Reading a nanobody interface on a Phytophthora DUF7587 protein, one mutation at a time

Start with R12 on the target. It is a long, positively charged side chain in a helix, and the nanobody's third loop gathers around it. Nearby sit two more landmarks: target E14, an acid that faces the binder's second loop, and target K49, another positive charge. The target is a DUF7587 domain-containing protein from Phytophthora, and the sequence here may be just one domain of it. The binder is a VHH, a single-domain antibody. Every structure and every binding effect below is computed, not measured; plausible as they are, treat them as predictions.

Target sequence: MLSSTSNTIVARYECDGKDVPRVLWRVRYTGQSLKARAKPAFKTKQQFKRAVEMHLDWSNRIPTPFVTLFGTREHAVKWAKSHFELGYDDVFLLKINASKLGSIFQARYLIQDPDFHNDEFLVLRKIPRRSIIRETYLSCAEGDSSEDSVGRSSEEASEEDDVFSG

Starting nanobody: QVQLVESGGGLVQAGGSLRLSCAASGSTISLYAIGWYRQAPGKQRDFLAVISRRGRPNYADSVKGRFTISRDNAKNTAYLQMNSLKVEDTAVYYCAALEPPGGENDYWGQGTQVTVSS

A model of the two together, with the target as the first chain:
């Protein structure tokens, strides 16, 4: 039998465990769900790849079954800063234990032009609450964890920071 | 290219157990998700279980709780542990290696017969 199901497609495209950082990073706005806005509906490899492309297209308004995480804090902060231009003031950075996640996909291996999405990971359906190590309020002016700021910038900034504290 | 050979099939009484093996050669199993399927005479091939390269298993509802898929990359082998077997589990069982992005081919073994007697 050569038919594919959602289960076999997910298993085929889930990345190797050695390619997943132990910690992943999620940018979340106040009120934003940690659950994907759609259920998986793909039954072919082509439908799966199209759902990935739709999700990674920031202008797409059609719900997808994915939630985006970043491999490094630096890229998550850069992404958050670019979105402060959209008027969001209450932006949070979530430090995520990857071992508590469901199926994980590495975006750069699923799209035709990976350069823009090198450090992006997709999770199917949701980020479980038990995977959250720490949630930190971000300020837009500083790009640092845990401090308020004012200002808007079209420039990208990068930063390394360990916001985890026991 | 990966070649797969299933083994461990045979005749078993209802309620019994069997462990199927899927031995790989020509490539390392670590590059693939591994699936188990079965086909009874005159029927379509049914999905049973799949395990990702990360080691996450998923099962068809019909076998959940009775069958367990696993992989041992060091032995280049995948397994299907089948418990509480029923006469309706009688079929030829196939393993498949599911290639990720870059190739996306499926590679199949020749199958192993499982016969469950009442």
């Amino acid at each position: 039998m050569l038919s594919s199901t959602s289960n076999t497609i997910v298993a085929r495209y889930e990345c190797d465990g050695k390619d997943v950082p132990r910690v992943l990073w999620r940018v979340r706005y106040t009120g934003q769900s940690l659950k994907a806005r759609a259920k998986p509906a793909f039954k072919t490899k082509q439908q799966f790849k199209r759902a990935v492309e739709m999700h990674l297209d920031w202008s797409n308004r059609i719900p997808t079954p994915f939630v985006t995480l970043f491999g490094t804090r630096e890229h998550a902060v850069k992404w958050a800063k670019s979105h402060f231009e959209l008027g969001y003031d209450d932006v949070f950075l979530l430090k995520i234990n990857a071992s508590k996640l469901g199926s994980i996909f590495q975006a750069r291996y699923l799209i035709q032009d990976p350069d823009f999405h090198n450090d992006e990971f997709l999770v199917l359906r949701k980020i479980p609450r038990r995977s959250i190590i720490r949630e930190t309020y971000l300020s837009c002016a500083e790009g640092d964890s845990s401090e308020d700021s004012v200002g808007r910038s079209s420039e990208e900034a990068s930063e390394e920071d360990d916001v985890f504290s026991g | 290219q990966v070649q797969l050979v299933e083994s461990g099939g045979g005749l078993v009484q209802a309620g019994g157990s069997l462990r199927l093996s899927c031995a790989a050669s020509g490539s390392t199993i670590s590059l693939y998700a591994i699936g188990w399927y079965r086909q009874a005479p005159g029927k379509q091939r049914d999905f049973l279980a799949v395990i990702s390269r990360r080691g996450r298993p998923n099962y068809a509802d019909s076998v959940k709780g009775r069958f367990t898929i696993s992989r041992d990359n060091a032995k280049n082998t995948a397994y299907l542990q089948m418990n509480s077997l029923k006469v309706e589990d009688t079929a030829v069982y196939y393993c498949a290696a599911l290639e990720p992005p870059g190739g996306e081919n499926d590679y199949w073994g020749q199958g192993t017969q499982v016969t469950v007697s009442s």

Numbering runs straight along each chain, so it won't match the usual antibody schemes. Each variant is built on the running best, which at first is the starting nanobody. Try guessing each result before reading on.

The first variant is L98I/D106A, both in CDR3. L98 packs against target T8 and R12, while D106 forms a salt bridge with target R12. In silico, the L98I/D106A variant's affinity declines relative to the running best. The binder settles in a different pose, where I98 makes a backbone hydrogen bond to target Y88 and A106 has only slight contact with target W58 and R61. Alanine can't pair with an arginine's charge, which may be part of it, but the two mutations can't be separated. The start remains the running best.

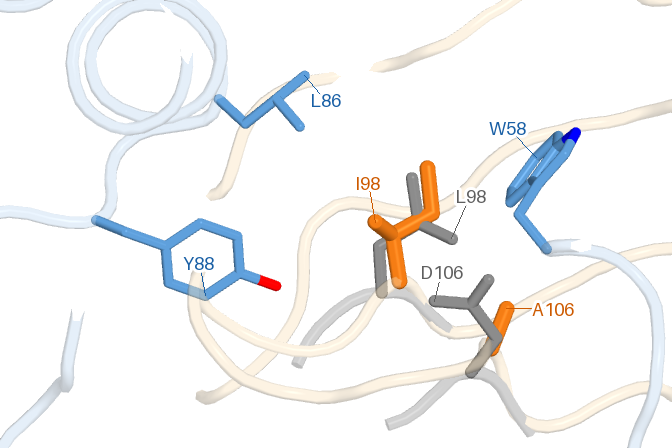
L98I/D106A with the old binder laid onto the new pose, old side chains gray, new ones orange, and target W58, L86 and Y88 blue. Here and below, any dashes link polar atoms that lie close in one sampled model; the text counts only contacts that most of the models share.

Next is R54K/E104S. R54, in CDR2, has a salt bridge with target E14, packs on target E14, G17 and I104, and hydrogen-bonds to the backbone of target A98 and G102. E104, in CDR3, has a salt bridge with target K49 and several contacts with target R12, Y13 and K45. Against the running best, the R54K/E104S variant loses on predicted affinity by a wide margin. The model gives no trustworthy pose, so there are no new contacts to read. Lysine keeps the positive charge but serine drops the negative one, so losing the K49 pairing may matter; the pair doesn't prove it. Neither mutation is kept.

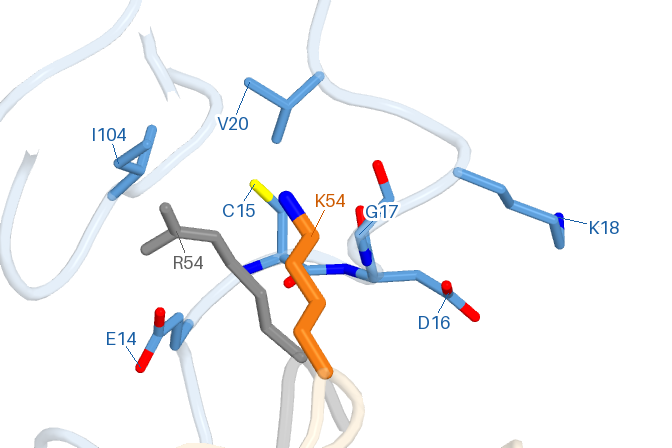
R54K, with the variant laid onto the earlier design's pose, near target E14, G17 and I104.

S30T/A33Y changes CDR1. S30 only grazes target D16, and A33 packs on target A11. Introduced into the running best, S30T/A33Y produces a large predicted loss in binding to the target. The modelled complex is too uncertain to interpret. Tyrosine is far bigger than alanine, so crowding near target A11 is a fair guess, though S30T came along too. The running best is unchanged.

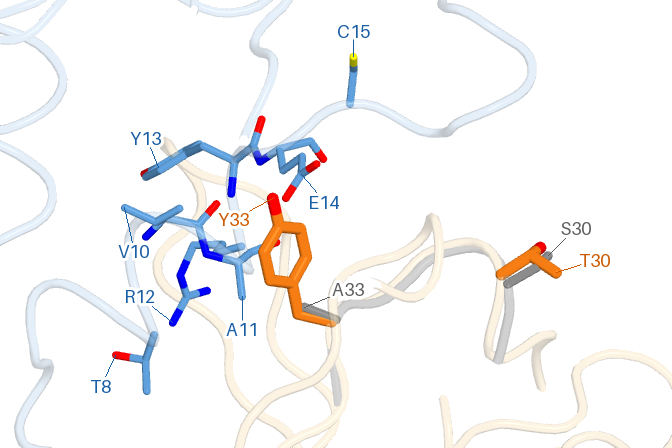
A33Y and S30T, with the variant laid onto the earlier design's pose, near target A11, E14 and neighboring residues.

S52R is a single mutation in CDR2. S52 packs on target A11 and E14 and hydrogen-bonds to target E14. Swap in S52R and the binder ends up, by prediction, a much weaker binder. No reliable placement comes out for R52. Arginine's charge should suit target E14, so its size is the likelier problem where a small serine sat. S52 stays.

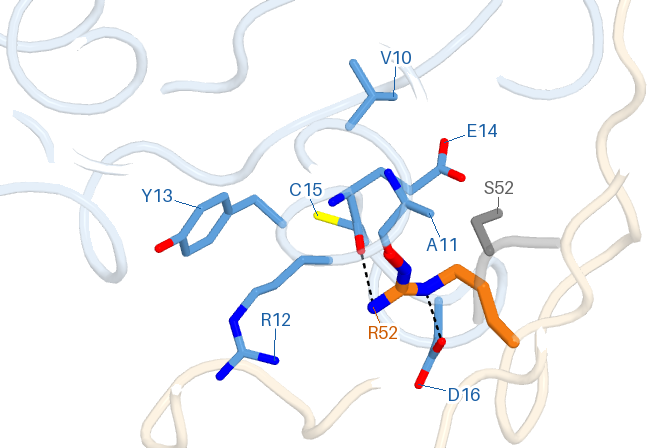
S52R beside target A11, E14 and their neighbors.

A33I/R53Y returns to A33 and its packing on target A11, and adds R53 in CDR2, which hydrogen-bonds to the backbone of target E14 and packs on target C15 and D16. Predicted binding of the target by this binder after A33I/R53Y deteriorates sharply. Again the model can't commit to an arrangement. Isoleucine is bulkier than alanine and tyrosine lacks arginine's charge; either could contribute, and this variant doesn't say which. Both original residues stay.

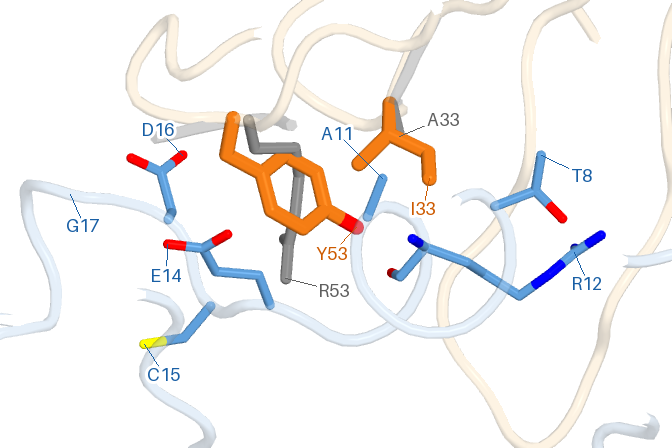
R53Y and A33I, with the variant laid onto the earlier design's pose, near target A11, E14, C15 and D16.

R53P/D106N pairs that same R53, with its contacts to target E14, C15 and D16, with D106 and its salt bridge to target R12. In silico, the R53P/D106N variant's affinity declines heavily relative to the running best. The pose is not dependable enough to list contacts. Proline has no long charged side chain and asparagine is neutral, so both swaps plausibly cost something, in unknown shares. The running best holds.

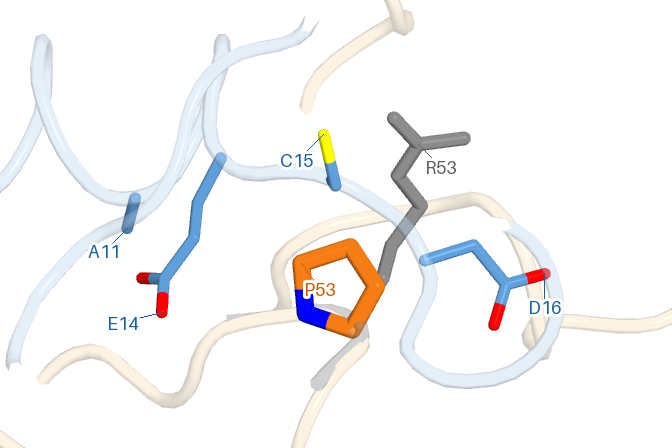
R53P near target A11, E14, C15 and D16.

D106Q tests D106 by itself, again at the salt bridge with target R12. Against the running best, the D106Q variant loses on predicted affinity, and badly. Q106 has no pose worth trusting. Glutamine is polar but uncharged, so the likely reason is that it can't replace the salt bridge. D106 stays.

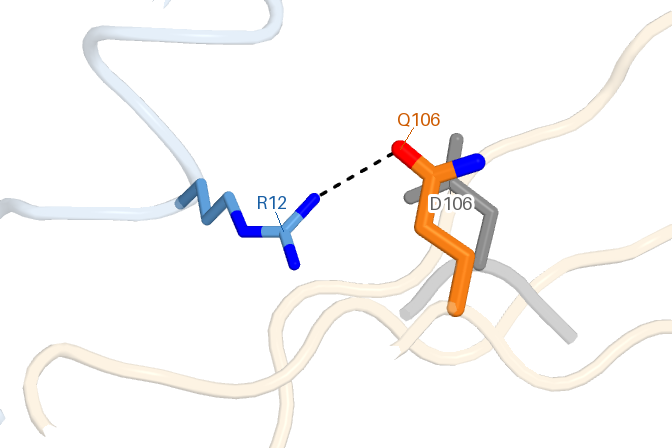
D106Q beside target R12.

R54Y tests R54 by itself, the residue with the salt bridge to target E14 and the backbone hydrogen bonds to target A98 and G102. Introduced into the running best, R54Y produces a large predicted loss in binding to the target. The model leaves Y54's position unresolved. Tyrosine is bulky yet brings no charge to target E14, so it may take up room without repaying it. R54 stays.

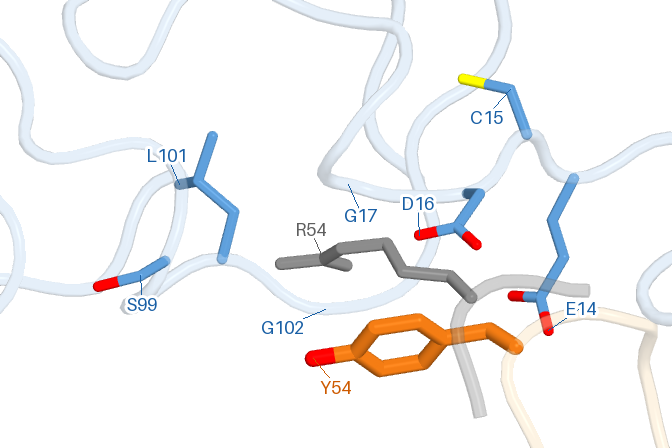
R54Y near target E14, G17, L101 and G102.

T28S/L31D is in CDR1, and neither T28 nor L31 has a steady contact with the target. Swap in T28S/L31D and the binder ends up a stronger binder, by prediction. S28 and D31 don't touch the target steadily either. Elsewhere, F47 now packs on target S4 instead of N7, L98 loses target T8, and W108 loses target L2. The contacts don't explain the gain, and the two mutations can't be told apart. Both carry forward into the new running best.

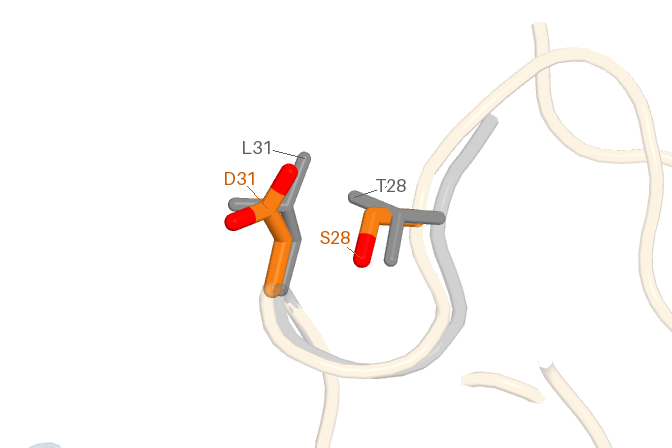
T28S and L31D in CDR1, with no target residue close enough to be drawn.

R54A goes back to R54, with its salt bridge to target E14, its packing there and on target G17 and I104, and its hydrogen bonds to the target backbone. Predicted binding of the target by this binder after R54A improves. A54 still packs on target E14, while nearby R56 gains hydrogen bonds to the backbone of target G102 and to target S103. Perhaps the small alanine leaves R56 freer to make up for what R54 gave. R54A joins the running best.

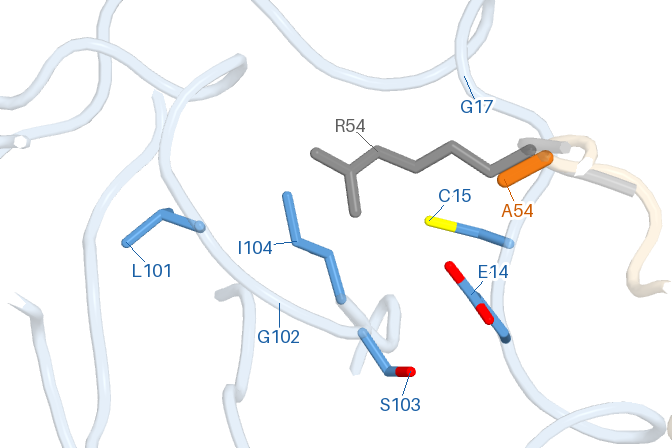
R54A near target E14, G102 and S103.

P100R/D106A is in CDR3. P100 only brushes target R12, and D106 holds its salt bridge with that same arginine. In silico, the P100R/D106A variant's affinity declines steeply relative to the running best. No pose is firm enough to describe. The pair adds a positive charge near target R12 and removes a negative one, which probably favors repulsion, but the shares are unknown. Neither is kept.

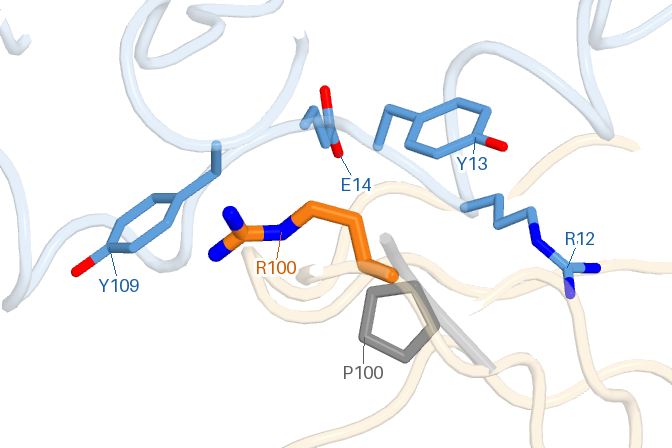
P100R near target R12, Y13, E14 and Y109.

P101L is also in CDR3, where P101 packs on target Y13, Y109 and L110. Against the running best, the P101L variant wins on predicted affinity. L101 packs on target Y109 only, but P100 now packs on target R12 and Y13, and R53 packs on target C15. Leucine is still greasy enough to suit an aromatic surface, and its neighbor's new contacts plausibly add to that. P101L carries forward.

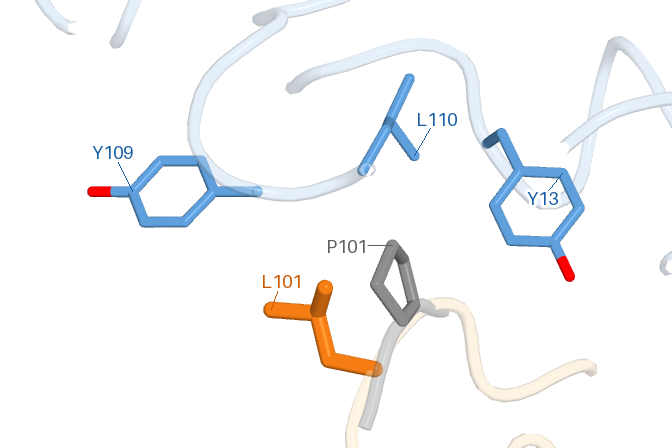
P101L beside target Y13, Y109 and L110.

L98V/P100R changes L98, which now packs on target R12, and P100, which packs on target R12 and Y13. Introduced into the running best, L98V/P100R produces a large predicted loss in binding to the target. The complex can't be modelled with confidence. Arginine facing target R12 puts like charges together, a likely cost, though the smaller valine may also hurt. Both positions revert.

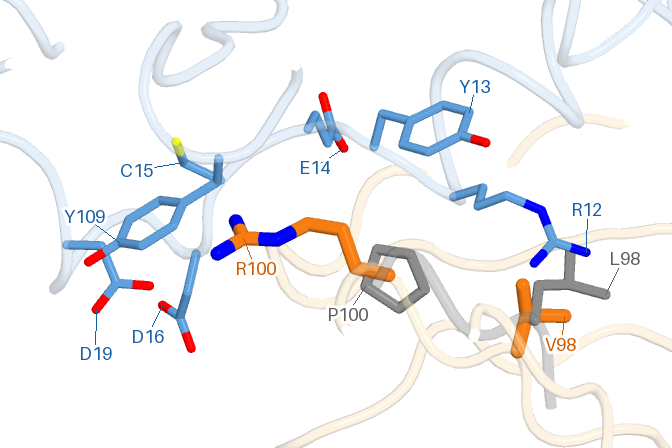
P100R and L98V near target R12, Y13, E14 and Y109.

L98I/E104Q again changes L98, along with E104, which has the salt bridge to target K49 and contacts with target R12, Y13 and K45. Swap in L98I/E104Q and the binder ends up, by prediction, a much weaker binder. Its contacts can't be read from so unsure a pose. Glutamine is close to glutamate in size but lacks the charge for target K49, a plausible cause that L98I keeps from being clear-cut. The running best stands.

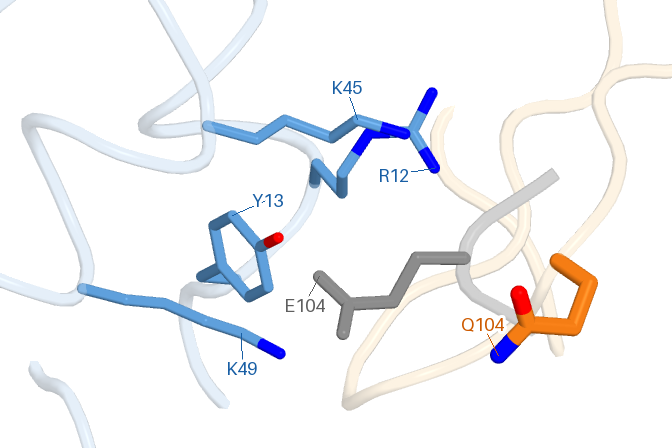
E104Q near target R12, Y13, K45 and K49.

S52F revisits S52 and its packing and hydrogen bond at target E14, with target A11 alongside. Predicted binding of the target by this binder after S52F deteriorates greatly. F52 gets no believable position. Phenylalanine is large and can't hydrogen-bond through its side chain, so it likely fits poorly where serine did well. S52 stays.

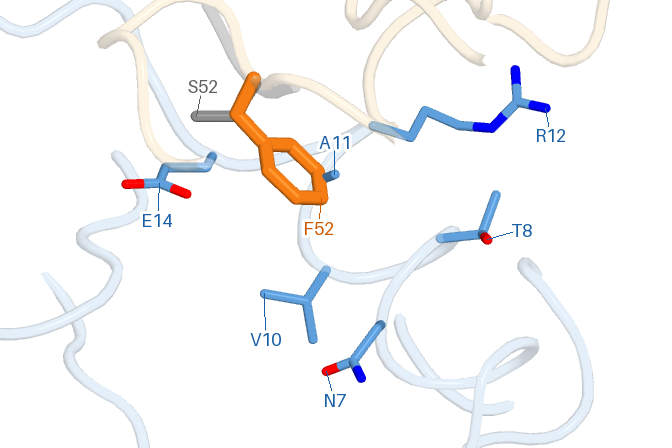
S52F, with the variant laid onto the earlier design's pose, near target A11, R12 and E14.

D106G strips D106 of its side chain, and with it the salt bridge to target R12. In silico, the D106G variant's affinity declines greatly relative to the running best. The predicted pose is too shaky to use. Glycine offers no charge for target R12, which is the likely reason. D106 stays.

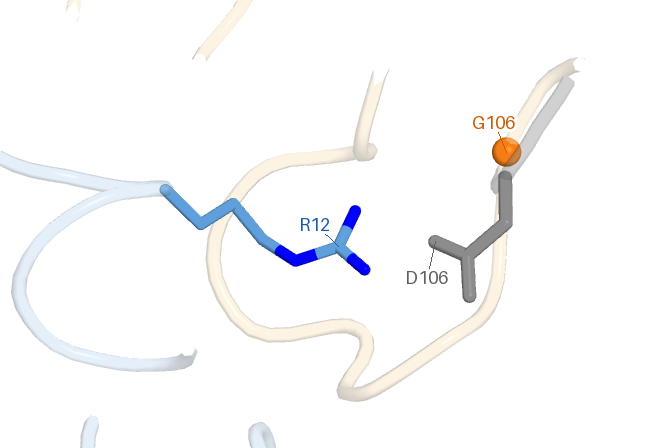
D106G, with the variant laid onto the earlier design's pose, beside target R12.

L98F enlarges L98, which packs on target R12. Against the running best, the L98F variant ties on predicted affinity. F98 packs on target T8 as well as R12, but N105 loses its backbone hydrogen bond to target R12. The added packing and the lost hydrogen bond may roughly cancel. With no gain, L98 is retained.

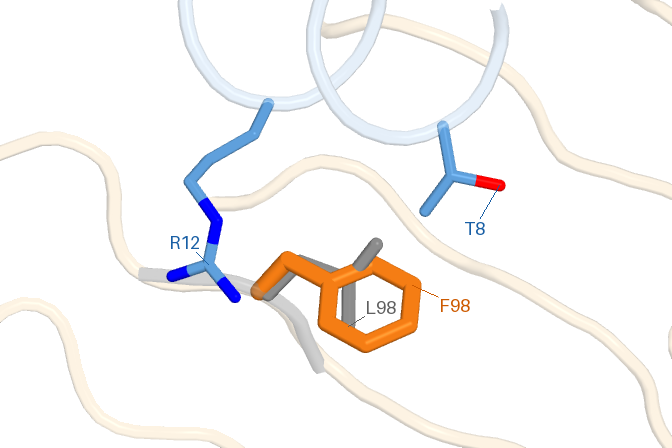
L98F beside target T8 and R12.

The overall best is therefore the start plus T28S, L31D, R54A and P101L. It is predicted to bind far better than the start, with a confidently modelled interface.

Final nanobody: QVQLVESGGGLVQAGGSLRLSCAASGSSISDYAIGWYRQAPGKQRDFLAVISRAGRPNYADSVKGRFTISRDNAKNTAYLQMNSLKVEDTAVYYCAALEPLGGENDYWGQGTQVTVSS

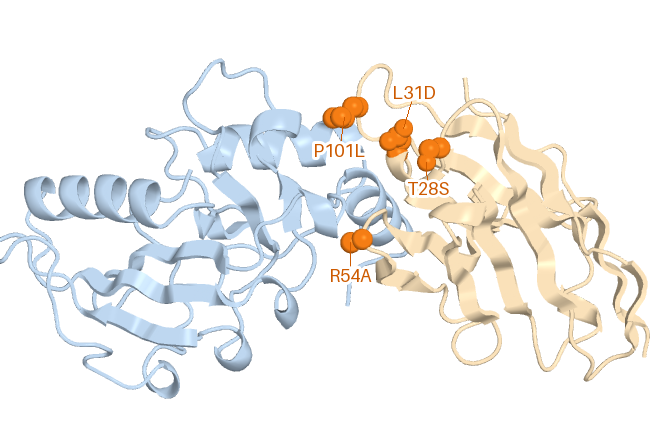
The whole final complex, target pale blue and binder pale orange, with the side chains that differ from the start as orange spheres.

So what does this target want? Above all, the predictions favor an acid at 106 to pair with target R12: glutamine and glycine each fail alone, and no variant lacking D106 does well. An acid at 104, facing target K49, looks valuable too, but it was only ever changed alongside something else. Position 52 wants a small polar side chain by target E14, not a large one, even a positive one. Position 54 favors small alanine over bulky tyrosine, with R56 supplying the positive charge to target E14 and reaching G102 and S103. Keep 101 greasy against target Y109; leucine is predicted to beat proline there. At 98, leucine and phenylalanine look equivalent, while isoleucine and valine were tried only in losing pairs. Small A33, long charged R53 and an uncharged residue at 100 are sensible defaults, with the same caveat about paired mutations. S28 and D31 are worth keeping together, though the contacts don't say why they help.